The starting design is a 65-residue minibinder of three helices, set against cysteine dioxygenase from Candidatus Vogelbacteria bacterium.

Target sequence: MSCKPKRKVLFKNPDIVIFTLTWQPGDRGTIHRHSGSHMSLTKVLRGQIIETHFDKATDKYVESSSQFYSAGQVVQDGGLDAHRLSNGSNDITVTLHTEMPPMNEIQIPNEKIILWHKPITQPHT

Starting design: NKKKIKKALEKILDLVEKYYVKLEEEFGIKDIDEDELWDVLQKPGKKSFKKLKKQINKLVKKAKQ

Helix 1 lies across the target's strands, meeting M39, L41, K43, L45, L96 and T98. Helix 2 runs along target residues K8 to L10, and helix 3 covers the target's F11, D15, I16 and I18. All complexes here are computer models, and every binding outcome is predicted from them, not measured. Each mutant is compared with the incumbent, the best design so far.

What does E10F do to a helix 1 glutamate that rests on the target's L41? The prediction is about level. Phenylalanine also reaches target V74, but the binder's K6 and L9 lose their packing on Q76 and T98, so the differences may cancel.

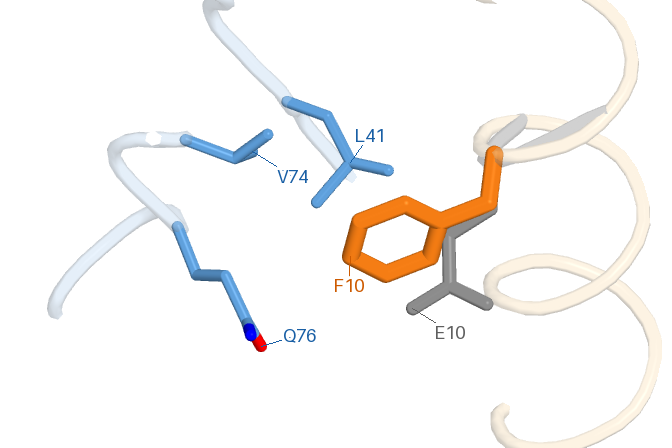
E10F near target L41, V74 and Q76, with the old side chain gray, the new one orange and target residues blue. The close-ups each come from a single predicted structure, whose polar contacts are dashed; only those that persist from model to model count as bonds in the text.

How does L9Q fare, given that this leucine sits among the target's M39, L41, T98 and M100? It is predicted to bind worse. Glutamine hydrogen-bonds to T98 and the backbone of M39, but these bonds probably do not repay the cost of burying a polar amide in a largely greasy patch.

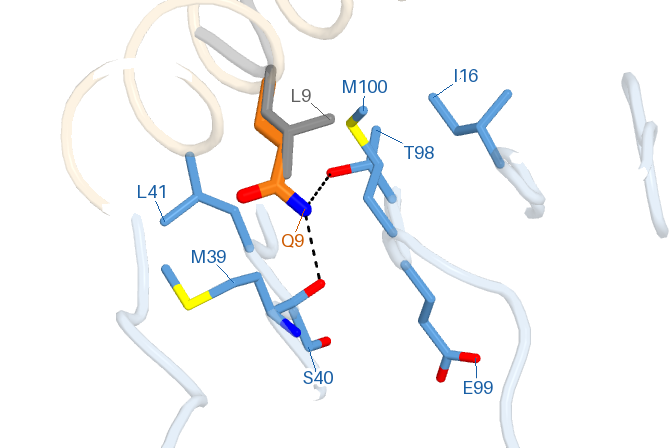
L9Q among target residues including M39, L41, T98 and M100.

Does E36L matter, where a helix 2 glutamate only grazes the target's K8? The predicted effect is negligible. Leucine finds no lasting contact, so its hydrophobic surface apparently goes unused.

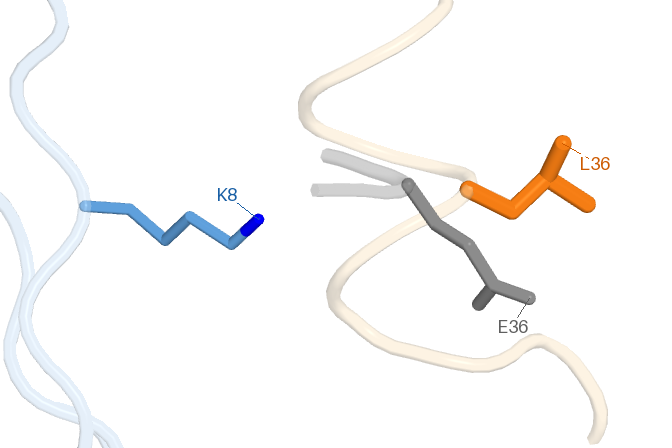
E36L beside target K8.

What happens when E10Q takes the charge off the side chain touching target L41? The prediction hardly moves. Glutamine keeps the same contact, suggesting that the charge contributes little.

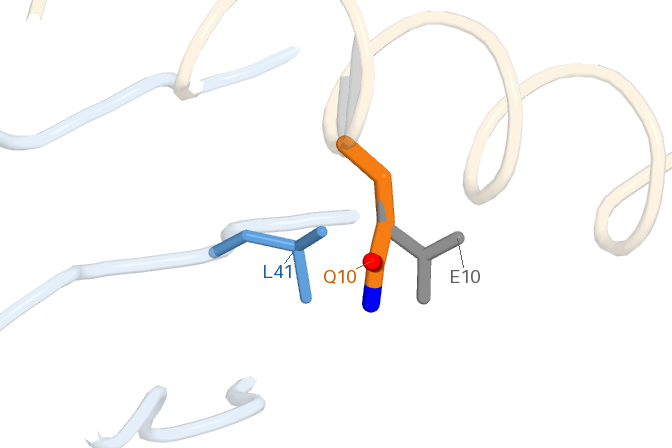
E10Q beside target L41.

What about K30R, at a loop lysine that brushes the target's R46? This mutant is predicted to bind about as well as the incumbent. Arginine holds no steady contact, and the position seems peripheral.

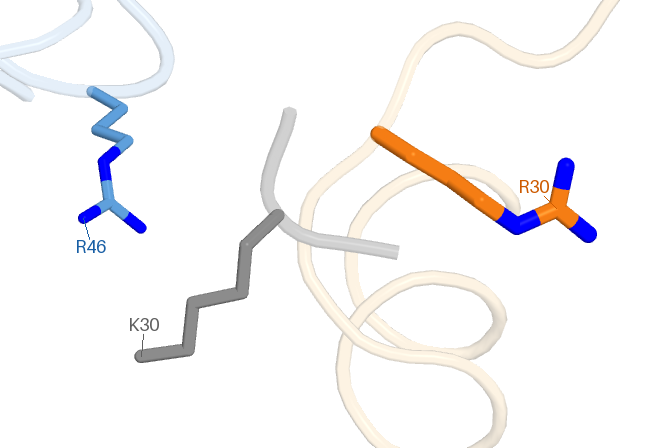
K30R near target R46.

What follows from E17K, at a glutamate that lies against the target's K43 and L45 and forms a salt bridge with K43? The result is a large predicted loss. The model cannot place the mutant with confidence, so its contacts are unknown. A likely cause is that attraction to K43 becomes repulsion.

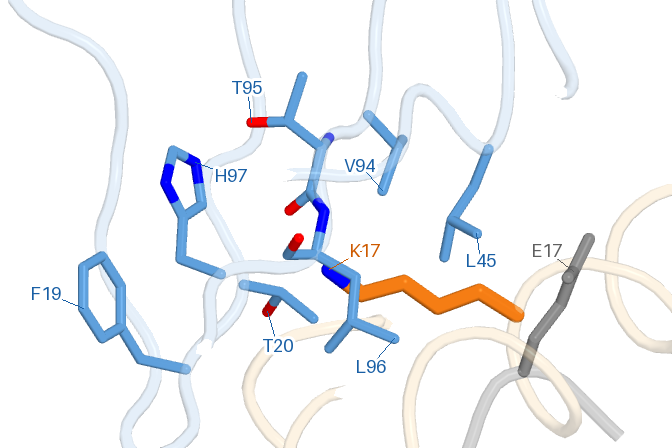
E17K laid onto the earlier design's pose, near target residues including L45, V94 and L96.

How does L13F do, at a leucine surrounded by the target's L41, K43, V74, L96 and T98? It comes out far behind in the prediction. Again no reliable pose emerges. Leucine probably fills this space already, leaving no room for a rigid ring.

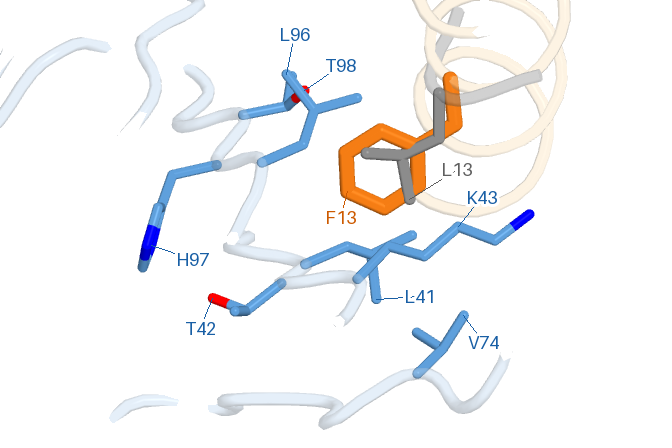
L13F with target residues including L41, K43, V74, L96 and T98.

What comes of Y20I, replacing a helix 1 tyrosine that leans on the target's L45? It brings a predicted gain and becomes the incumbent. Isoleucine itself scarcely reaches L45, but the binder's I32 now packs against L45 and V94, and its V16 meets I18, while its L9 leaves T98. Removing the bulky ring may let the loop settle onto the target.

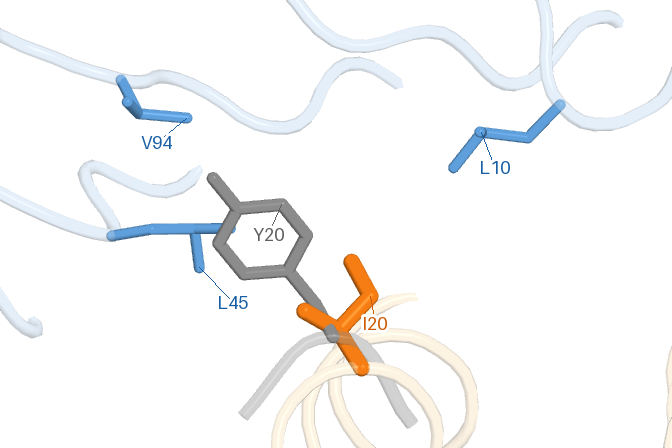
Y20I with target L10, L45 and V94.

How does N57E affect a helix 3 asparagine that hydrogen-bonds to the target's N13? Predicted binding is essentially unchanged. Glutamate gives up that bond and rests against target F11, apparently an even trade.

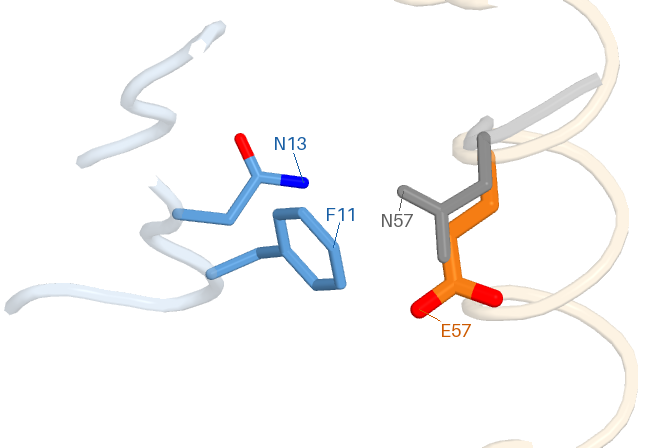
N57E with target F11 and N13.

What does I32W do at the loop residue now touching the target's L45 and V94? The predicted effect is positive, and this mutant takes over as incumbent, carrying Y20I with it. Tryptophan keeps V94, spreads onto the target's T20 and T22, and hydrogen-bonds to T22. The broader coverage plausibly outweighs a lost salt bridge between the binder's D31 and target R46.

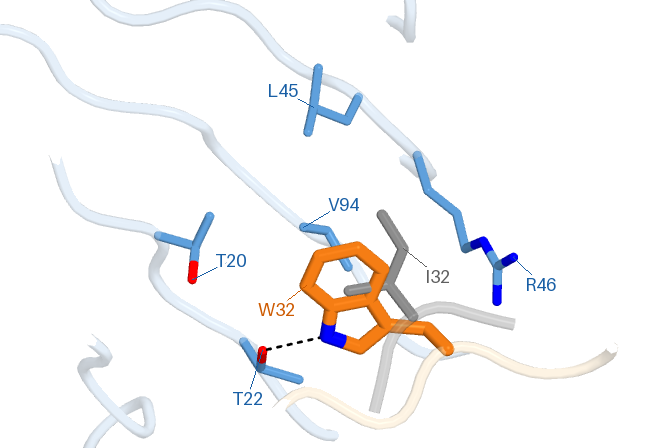
I32W with target T20, T22, L45, R46 and V94.

Does E24K register, at a helix 1 glutamate with no stable target contact? It ties with the incumbent in the prediction. Lysine finds no partner either. The binder's W32 shifts toward target L45 and R46, losing its T20 contact and its hydrogen bond to T22, which suggests the ring has more than one acceptable placement.

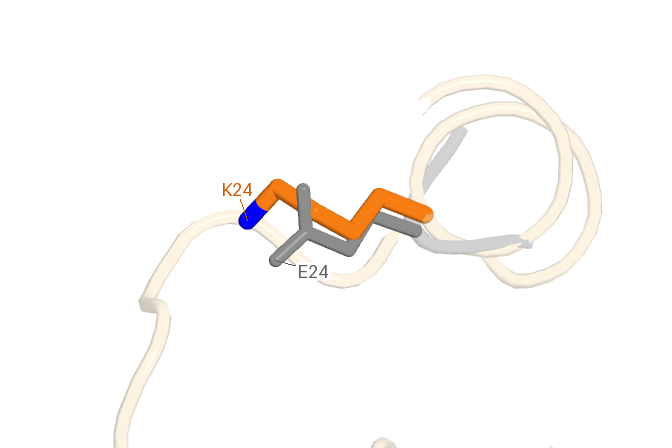
E24K, with no target residue close enough to be drawn.

How does V16I turn out, where valine sits against the target's L10, I18 and L96? The mutant is predicted to bind worse. Isoleucine keeps I18 and L96 but loses L10, the binder's I12 leaves I18, and its W32 shifts. The extra carbon may crowd a snug site and disturb neighbouring packing.

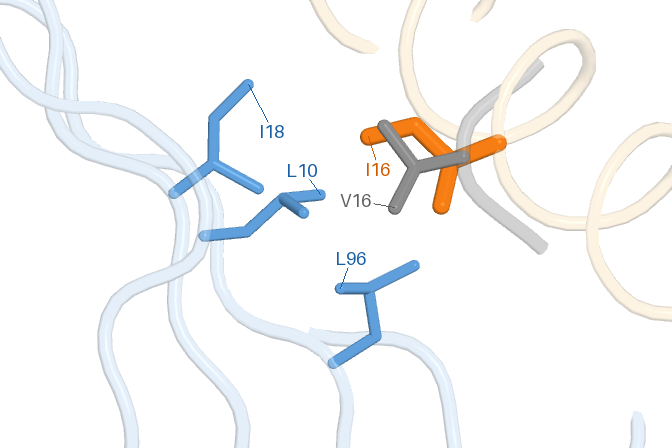
V16I with target L10, I18 and L96.

What if E10L puts leucine in place of the glutamate on target L41? There is no clear predicted gain or loss. Leucine adds target V74, as phenylalanine did, and that contact again seems to count for little.

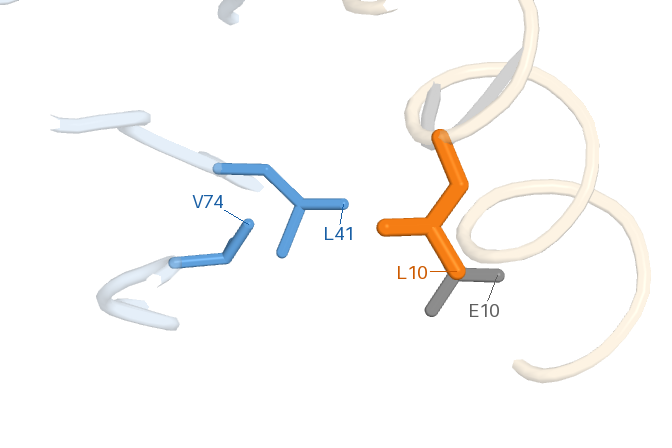
E10L with target L41 and V74.

How does N57E behave with W32 present, again replacing the asparagine bonded to target N13? The prediction stays level. Glutamate moves to target F11 as before, so the hydrogen bond appears dispensable in both backgrounds.

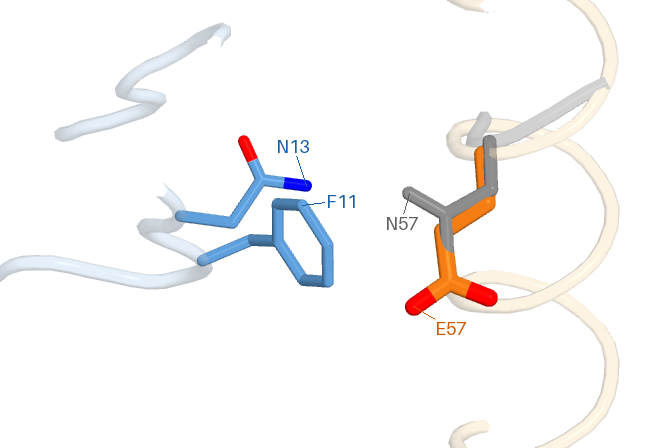
N57E in the W32 design, with target F11 and N13.

What about K6Y, where the binder's lysine lies along the target's M39, L41 and Q76 and hydrogen-bonds to Q76? The predicted effect is neutral. Tyrosine covers the same residues without the hydrogen bond, suggesting that packing is enough here.

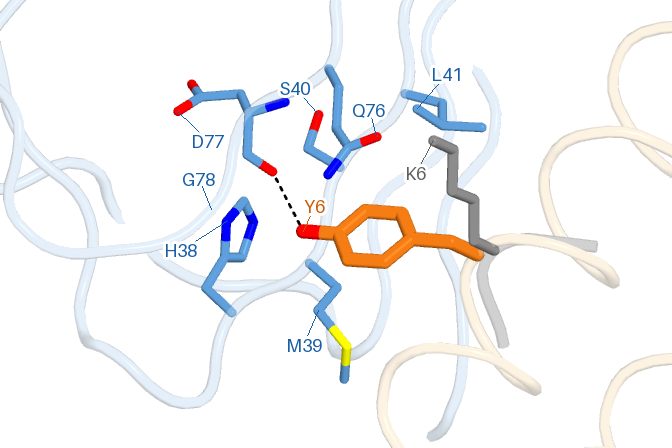
K6Y with target residues including M39, L41 and Q76.

What does W38L do to the helix 2 tryptophan covering the target's V9 and L10? The outcome is a predicted loss. Leucine touches only target K8, and the binder's W32 shifts too. The smaller side chain probably cannot replace the ring's broad hydrophobic contact.

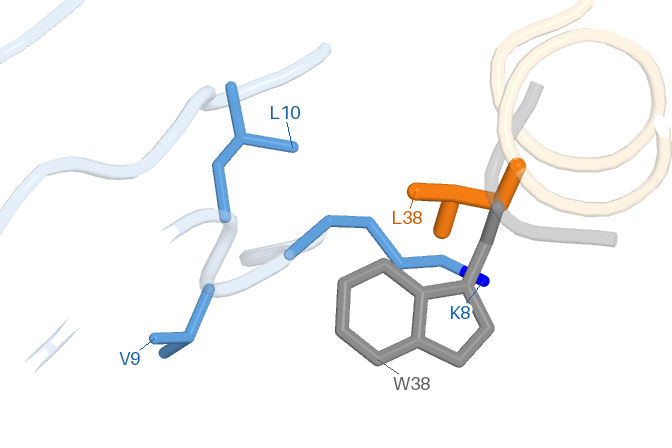
W38L with target K8, V9 and L10.

How does E10D fare, shortening the acid that rests on target L41? It comes out about even in the prediction. Aspartate hardly reaches L41, the binder's K6 loses its bond to Q76, and its E24 pairs with R46. Position 10 seems indifferent to size and charge across the changes tried.

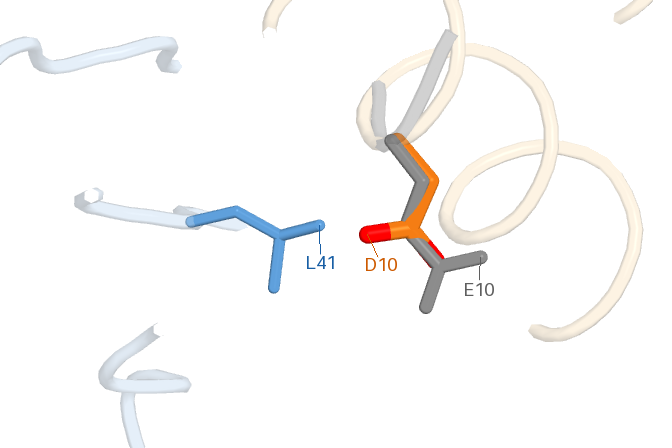
E10D beside target L41.

What happens with D35E, at a helix 2 aspartate forming salt bridges with the target's K6 and K8? The predicted effect is negative. Glutamate keeps the charge but holds neither lysine, probably because its extra length misplaces the carboxylate. The binder's W32 also loses T20 and its bond to T22, but that happened without predicted cost in E24K, making the salt bridges the likelier explanation.

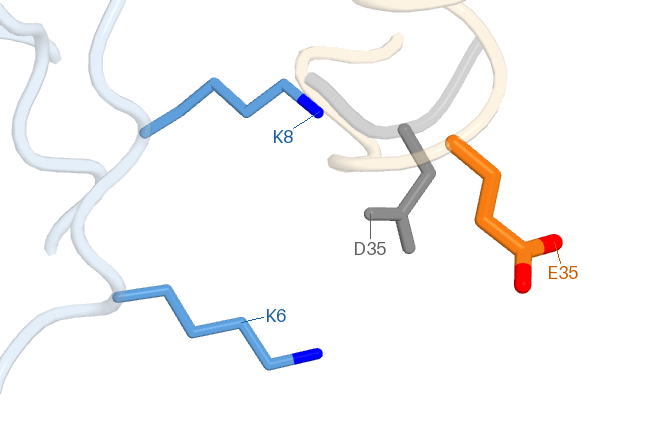
D35E with target K6 and K8.

The best design overall is Y20I/I32W, which has a confidently modelled interface and is predicted to bind far better than the start.

Final design: NKKKIKKALEKILDLVEKYIVKLEEEFGIKDWDEDELWDVLQKPGKKSFKKLKKQINKLVKKAKQ

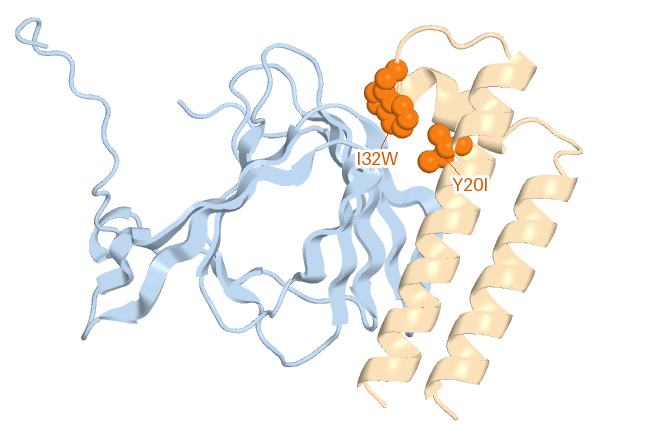
The whole final complex, with the target pale blue, the binder pale orange and the side chains that differ from the start as orange spheres.

For this target, the predictions favor closely fitted aliphatic side chains along the binder's helix 1: leucine at 9 against the target's M39, L41 and M100, leucine at 13 against L41, V74 and L96, and valine at 16 against L10, I18 and L96. They disfavor a polar amide at 9 and the bulkier replacements tried at 13 and 16. Isoleucine is preferred to tyrosine at 20, and tryptophan suits both 32, over the target's T20, T22 and V94, and 38, over V9 and L10.

They also favor acids facing the target's lysines: glutamate at 17 for K43, and the shorter aspartate at 35 for K6 and K8. Reversing the charge at 17, lengthening 35 and shrinking 38 are changes to avoid. Binder positions 6, 10, 24, 30, 36 and 57 tolerate the changes tried, with no predicted reward.